# Nanobody edits against a MarR family regulator

The target is a MarR family transcriptional regulator from Bacteria candidate phyla.

Target sequence: MDAPYQLIGQFLREHPDVFCVDCLAKAIEASPSQVSMATQRLLAGEAAFAARLDICSRCARRRMVIRAAA

Starting nanobody, numbered sequentially rather than by an antibody scheme: QVQLQESGGGLVQAGSSLRLACAATGSIRLILAMGWYRQAPGKQRGMVAIILVDGSTYYADSVKGRFTISRDNAKNTVYLQMNSLKPEDTATYYCHAIIVLADSRTGYGPFYWGQGTQVTVSS

In silico complex, binder last:
């Protein structure tokens, strides 16, 4: 049970927008390295989450962003 | 399709350096992320270093200051410079990438793995 993994998964399911690693880190109060590890686990864990190049919903910069898949 | 080819592994003495390379080939529109995971016997595969499409880099705490990830966009190749190697760095190192294919209709990229390269650090 990895706290950042669970928090990010829940956050993304509750917020249908797209977020970059740095903005996710701020949202769950974890380090960017912890968030990067957790998001990679979510993305590798099948179709529940997806990544693309897009405008981050929080910082409005073009980043690799992550979202919960429909 | 996409293939990831690792190179640069081997057997070295503690304190030595190695440089891993991973080249991505295939029908690639965009690489969202590339990097390295490692797995030692009896342990889960863990992230070592990743570089994102915007150039941001992230490292596991155990390798910060010793390992450096870099990328050559012209060659779709990522490198891991591993300095001050320790016996605990012994593992199979897997290249990974998140890649949008040339014919993607969605702009999302699946996760890809290389076959792994062995790094063994003796004391």
């Amino acid at each position: 049970m990895d706290a950042p993994y669970q928090l990010i998964g829940q956050f993304l399911r509750e917020h249908p927008d797209v977020f970059c690693v740095d903005c996710l880190a701020k949202a769950i109060e974890a380090s960017p390295s912890q968030v990067s590890m957790a998001t990679q686990r979510l993305l590798a864990g099948e179709a529940a989450f997806a990544a693309r190049l897009d405008i981050c919903s929080r910082c409005a910069r073009r980043r690799m962003v992550i979202r919960a898949a429909a | 399709q996409v293939q990831l080819q690792e190179s640069g592994g081997g057997l070295v003495q503690a304190g030595s350096s190695l440089r891993l390379a991973c080249a991505a080939t295939g029908s690639i529109r965009l690489i969202l992320a590339m990097g390295w995971y490692r797995q030692a016997p009896g342990k889960q595969r863990g992230m070592v270093a990743i570089i994102l499409v915007d150039g941001s880099t992230y490292y596991a705490d155990s390798v910060k200051g010793r390992f450096t990830i870099s990328r050559d966009n012209a060659k779709n190749t990522v490198y891991l410079q591993m300095n001050s190697l320790k016996p605990e760095d012994t593992a199979t190192y897997y290249c990974h990438a998140i890649i949008v294919l040339a014919d993607s209709r969605t702009g999302y990229g699946p996760f890809y793995w290389g076959q792994g390269t062995q790094v063994t650090v003796s004391s």

Nothing here has been assayed: all structures and effects on binding are a model's predictions.

## The three CDR loops

The first mutant pairs Tyr58Trp in the binder's CDR2 with Thr106Asp in CDR3. The starting design has no dependable placement on the target, so neither old residue has assignable contacts. With both edits introduced, predicted affinity falls. The larger ring and added negative charge leave the placement uncertain, and the starting sequence remains the working design.

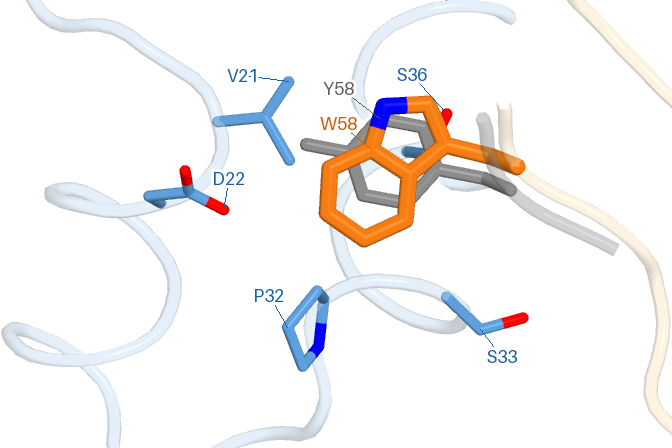
Tyr58Trp near target Val21, Asp22, Pro32, Ser33 and Ser36, with the old side chain gray, the new one orange and target residues blue. Only one of the repeated predictions is pictured each time, with dashes for its possible hydrogen bonds; a bond that most other predictions lack is treated as absent in the text.

Leu32Asn in CDR1 and Ile50His in CDR2 replace two hydrophobic side chains, again without known partners. Introduced together, they give a lower predicted affinity and are dropped. Losing nonpolar surface may matter, but this mutant also lacks a reliable pose, and the edits cannot be judged separately.

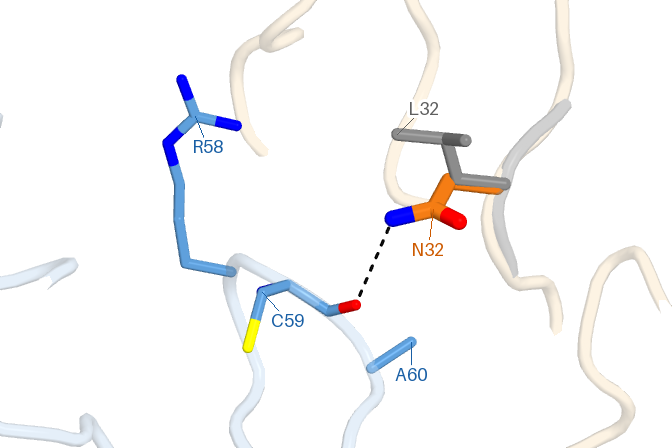
Leu32Asn near target Arg58, Cys59 and Ala60, with the old binder overlaid on the mutant's pose.

Consider Tyr58His alone, which puts a smaller, more polar ring at a position whose contacts are still undefined. It worsens predicted binding and is set aside. The model cannot settle on a binding mode, so no structural explanation is available.

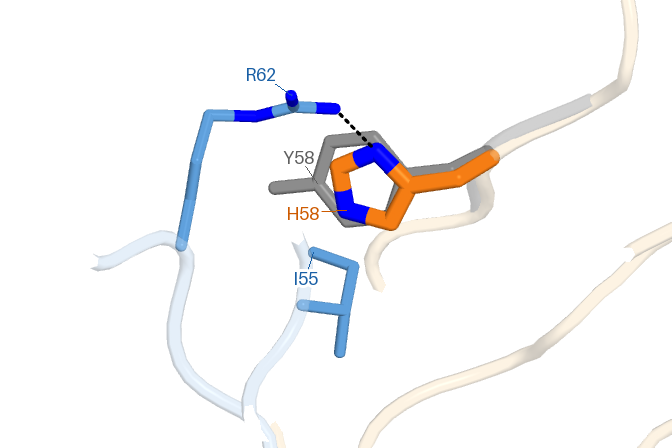
Tyr58His near target Ile55 and Arg62, with the old binder overlaid on the mutant's pose.

Tyr108Pro replaces a CDR3 tyrosine that has no established partner. The modelled complex seems more loosely bound, and the edit is not kept. Proline restricts the backbone and removes an amide hydrogen, but the placement is too doubtful to say whether either matters.

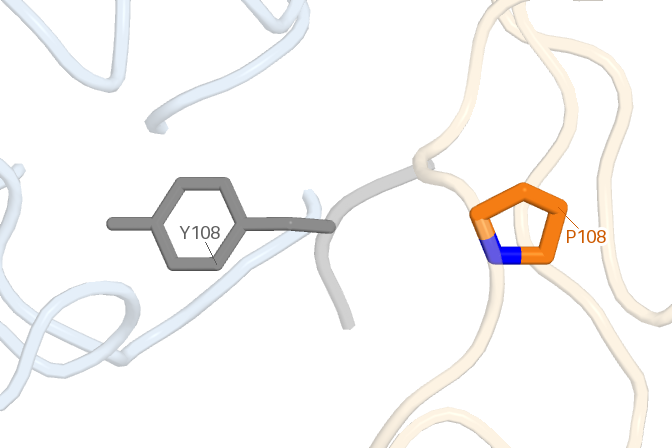
Tyr108Pro, with the old binder overlaid on the mutant's pose and no target residue close enough to draw.

The next mutant combines Ser56Gly in CDR2 with Tyr108Val, shrinking two residues whose contacts are unknown. Predicted target engagement is reduced relative to the working design, which stays unchanged. The pose remains unresolved, leaving the loss unexplained.

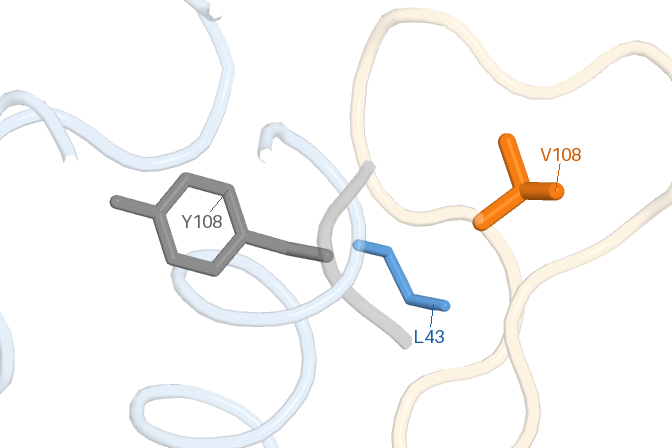
Tyr108Val near target Leu43, with the old binder overlaid on the mutant's pose.

## CDR3 positions 107 and 108, and CDR2 position 58

Tyr108Glu puts a negative charge in place of the same unplaced tyrosine. With this edit, recognition of the target is predicted to improve greatly, and the mutant becomes the working design. The binder now has a credible pose, in which Glu108 lies along the target's strand residues Ala50, Ala51 and Arg52 and forms salt bridges with Arg52 and Arg67. A carboxylate between two arginines probably anchors the loop, using a charge that tyrosine, proline and valine all lack.

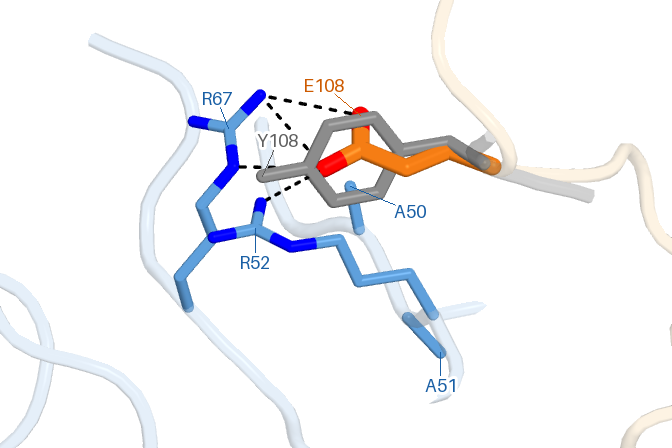
Tyr108Glu beside target Ala50, Ala51, Arg52 and Arg67.

Tyr58Val and Glu108Asp shorten two binder side chains at once. Tyr58 rests against the target's helical residues Val21, Pro32 and Ser36 and hydrogen-bonds to Asp22, while Glu108 holds the arginine pair. With these edits, predicted affinity falls sharply, and both are rejected.

Val58 reaches only target Ser33 and Ser36. Asp108 keeps both salt bridges but retains only Ala50 among its packing partners. Binder Gly109 gains a backbone hydrogen bond with target Ala51, while binder Val53, Asp54 and Ser56 lose contacts with target Arg63 and Met64. Reduced reach is a plausible cause, though either edit could be responsible.

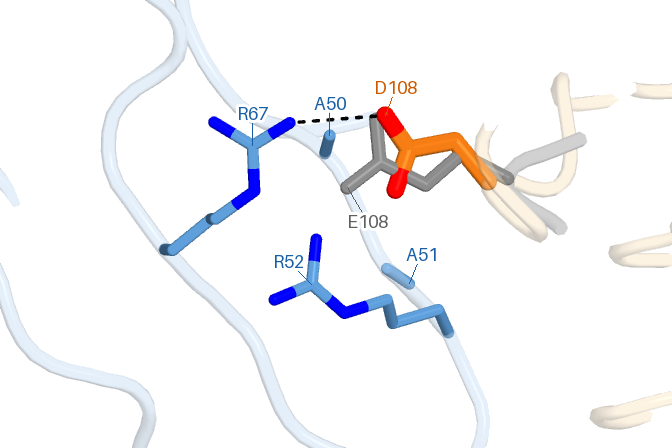
Glu108Asp beside target Ala50, Ala51, Arg52 and Arg67.

Gly107Trp adds a large ring at a CDR3 position that only grazes target Ala51 and Arg52. Introduced into the binder, it leaves predicted affinity about the same and is not adopted. Tryptophan makes the same marginal contacts, suggesting that its bulk finds no target surface to cover.

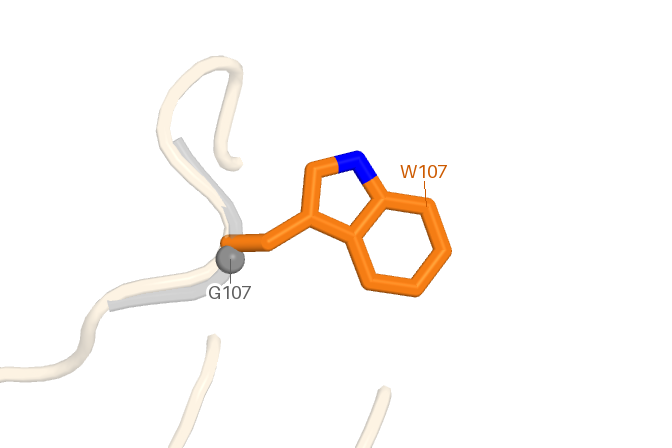
Gly107Trp, with no target residue close enough to draw.

## CDR2 and its surroundings

Consider Ile50Gln together with Asp54Gln. Binder Ile50 leans on target Gln40, and binder Asp54 lies against target Arg63, forming a salt bridge. The pair improves predicted binding, and both edits enter the working design.

Gln50 keeps the Gln40 contact and adds hydrogen bonds to target Ser36 and Gln40. Gln54 stays against Arg63 and trades the salt bridge for a hydrogen bond to the target's Met64 backbone. Binder Ser56 loses its bond to Arg63. Amides can both donate and accept hydrogen bonds, which may suit these polar surroundings, but neither edit can be credited alone.

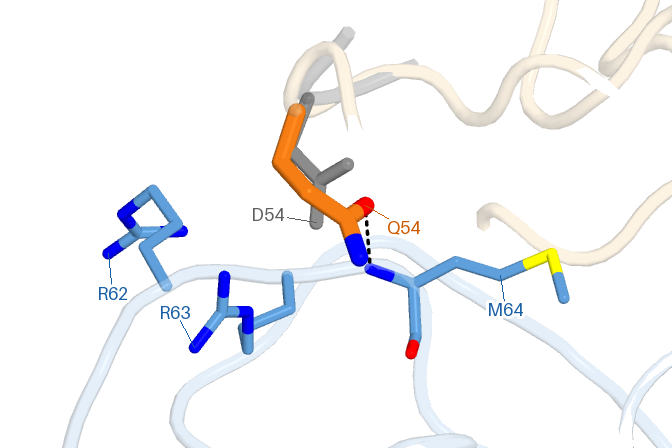
Asp54Gln beside target Arg62, Arg63 and Met64.

The next mutant carries Ala33Asn in CDR1 and Tyr58Arg. Binder Ala33 sits at the fringe of target Gln40 and Met64, while Tyr58 covers Val21, Pro32, Ser33 and Ser36 and bonds to Asp22. With these edits, the modelled complex seems far more loosely bound, so neither is kept. The pose is no longer trustworthy. Arginine may be a poor substitute for the ring despite the nearby aspartate, or asparagine may crowd the space that alanine occupies.

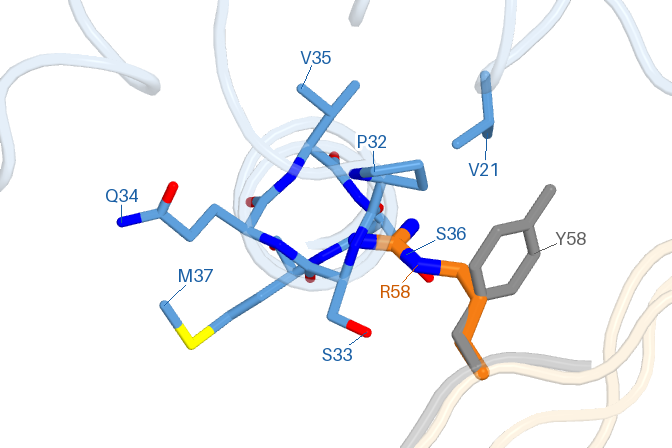
Tyr58Arg near target Val21, Pro32, Ser33, Ser36 and Met37, with the mutant overlaid on the earlier design's pose.

Tyr58Ala on its own removes the ring and hydroxyl that make those same helical contacts. Predicted engagement is reduced relative to the working design, and tyrosine stays. Ala58 merely brushes target Ser33 and Ser36, losing Val21, Pro32 and the Asp22 bond. The site appears to favor a flat ring with a well-placed hydroxyl, a combination that tryptophan, histidine, valine and arginine also lack, although those mutants offer less direct evidence.

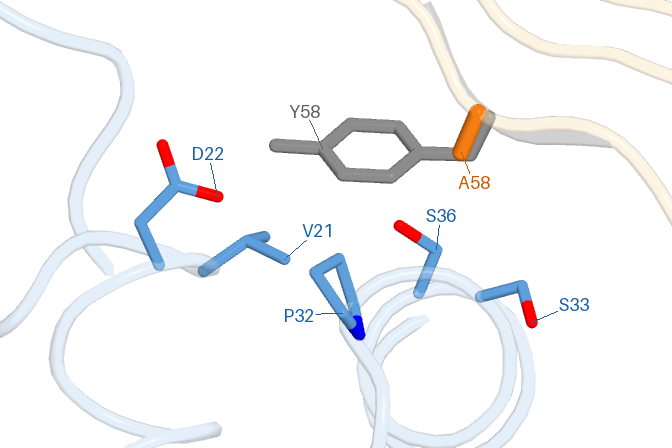
Tyr58Ala beside target Val21, Asp22, Pro32, Ser33 and Ser36.

Tyr59Arg changes the neighboring binder residue, whose backbone hydrogen-bonds to target Ser33. Should this edit be made, recognition is expected to continue essentially unaltered, and the working design keeps Tyr59. Arg59 makes the same bond, which probably explains the tolerance: a main-chain contact can survive a very different side chain.

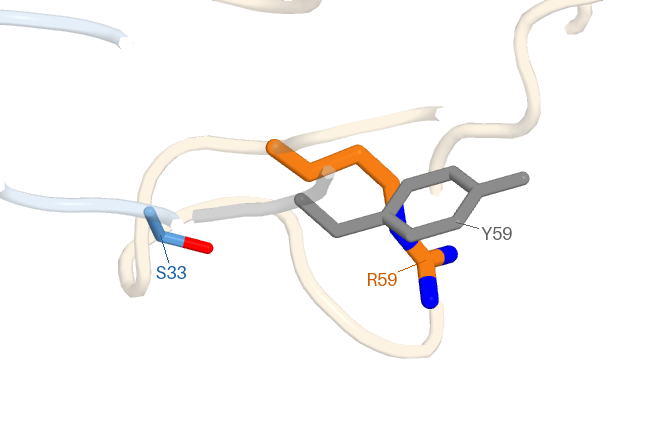
Tyr59Arg beside target Ser33.

Val53Met and Gln54Val alter the part of CDR2 facing the target's strand residues. Binder Val53 sits against target Met64, and Gln54 contacts Arg63 and bonds to the Met64 backbone. With both introduced, predicted affinity drops steeply, and the mutant is discarded. Its placement is too uncertain to assign contacts. Valine cannot make the side-chain hydrogen bonds available to glutamine or aspartate, and methionine may be too long for position 53, but their effects are not separated.

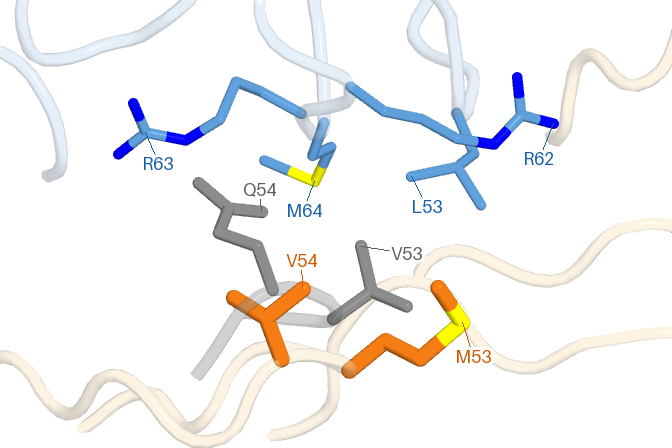
Val53Met and Gln54Val near target Leu53, Arg62, Arg63 and Met64.

## CDR3 from the arginine pair to Gln40

Glu108Tyr restores the binder's original residue in place of the glutamate that lines target Ala50 to Arg52 and pairs with Arg52 and Arg67. The reversion gives a lower predicted affinity and is not retained.

Tyr108 still lies along the strand, and it contacts and hydrogen-bonds to Arg67, but both salt bridges are gone. Elsewhere, binder Gly109 gains the backbone bond with target Ala51, and binder His96 loses a hydrogen bond to target Gln40. Tyrosine evidently fits in this pose, so the missing charge is the likelier problem.

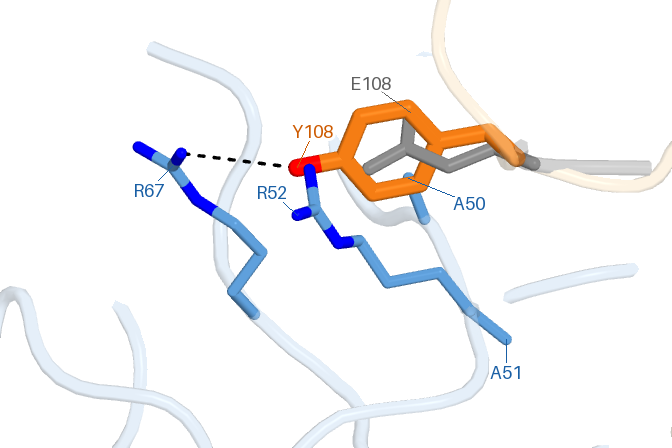
Glu108Tyr beside target Ala50, Ala51, Arg52 and Arg67.

Consider Phe111Gln, which replaces a CDR3 ring resting on the target's helical residues Gln40, Leu43 and Ala44. It improves predicted binding and joins the working design.

Gln111 keeps the Leu43 contact and hydrogen-bonds to both the side chain and the backbone of Gln40. Binder Gln50 loses its contacts with Gln40, and binder His96 loses its hydrogen bond there. The gain may therefore come from giving Gln40 a better-placed partner, with polar groups that phenylalanine cannot offer.

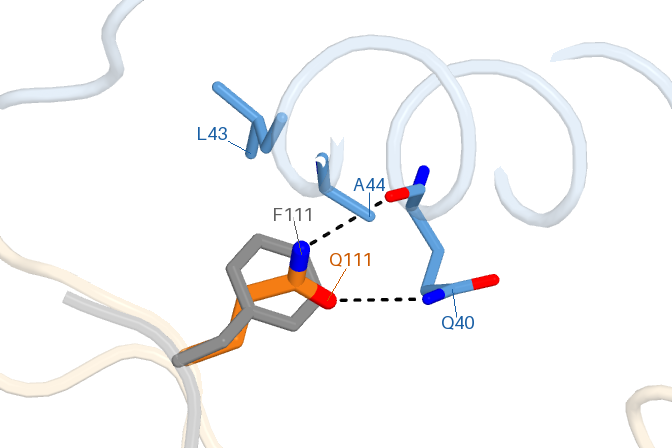
Phe111Gln beside target Gln40, Leu43 and Ala44.

Glu108Tyr is now made with Gln111 present, again removing the glutamate that lines the target strand and bridges Arg52 and Arg67. The modelled complex seems much more loosely bound, and Glu108 stays.

Tyrosine makes the same local contacts as before, without the salt bridges. This time binder Gln111 also loses both hydrogen bonds to target Gln40, while binder Gln50 settles back against that residue. The larger penalty suggests that Glu108 helps hold CDR3 where Gln111 can make its bonds.

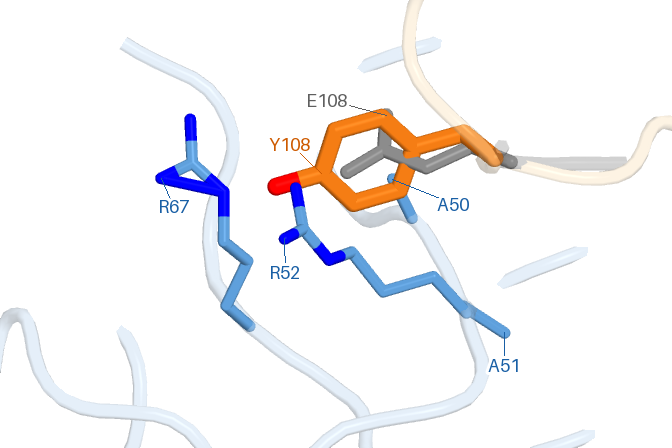
Glu108Tyr in the Gln111 background, beside target Ala50, Ala51, Arg52 and Arg67.

Thr106Asp, this time alone, adds a negative charge at a binder position that just skims target Arg52. Predicted engagement is comparable to that of the working design, which keeps threonine. Asp106 remains peripheral and forms no salt bridge, suggesting that an acid helps only when it is positioned to reach the arginines.

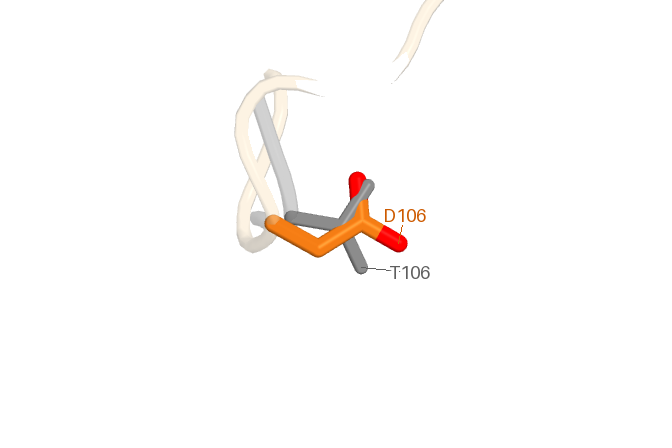
Thr106Asp, with no target residue close enough to draw.

## The whole interface

The best design carries Ile50Gln, Asp54Gln, Tyr108Glu and Phe111Gln. It is predicted to bind far better than the starting nanobody, and its interface is modelled with confidence.

Final sequence: QVQLQESGGGLVQAGSSLRLACAATGSIRLILAMGWYRQAPGKQRGMVAQILVQGSTYYADSVKGRFTISRDNAKNTVYLQMNSLKPEDTATYYCHAIIVLADSRTGEGPQYWGQGTQVTVSS

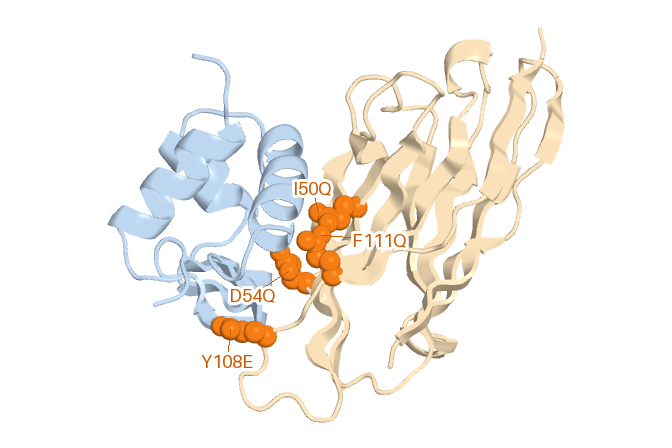
The final complex, with the target pale blue, the binder pale orange and the side chains that differ from the start shown as orange spheres.

Above all, the predictions favor glutamate at binder position 108, pairing with target Arg52 and Arg67. Beside it, binder Gly109 makes a backbone hydrogen bond with target Ala51.

On the target's helices, they favor binder Tyr58, with its ring against Val21, Pro32 and Ser36 and its hydroxyl toward Asp22. They also favor an amide at position 111 for target Gln40, which binder Tyr37, His96 and Trp113 surround. Glutamines at binder positions 50 and 54, supported only as a pair, bond to target Ser36 and the Met64 backbone, and binder Ser56 bonds to Arg63 again in the final model.

Binder Leu30, Leu32, Leu52, Val53 and Ile98 cover the nonpolar patch at target Leu53 and Met64, and Met47 meets target Met37. These positions appear to suit hydrophobic side chains, though none is tested alone.

The predictions argue against removing the charge at binder position 108, replacing Tyr58, or combining methionine at 53 with valine at 54. The edits tried singly at binder positions 59, 106 and 107, where side chains hardly engage the target, offer no predicted gain.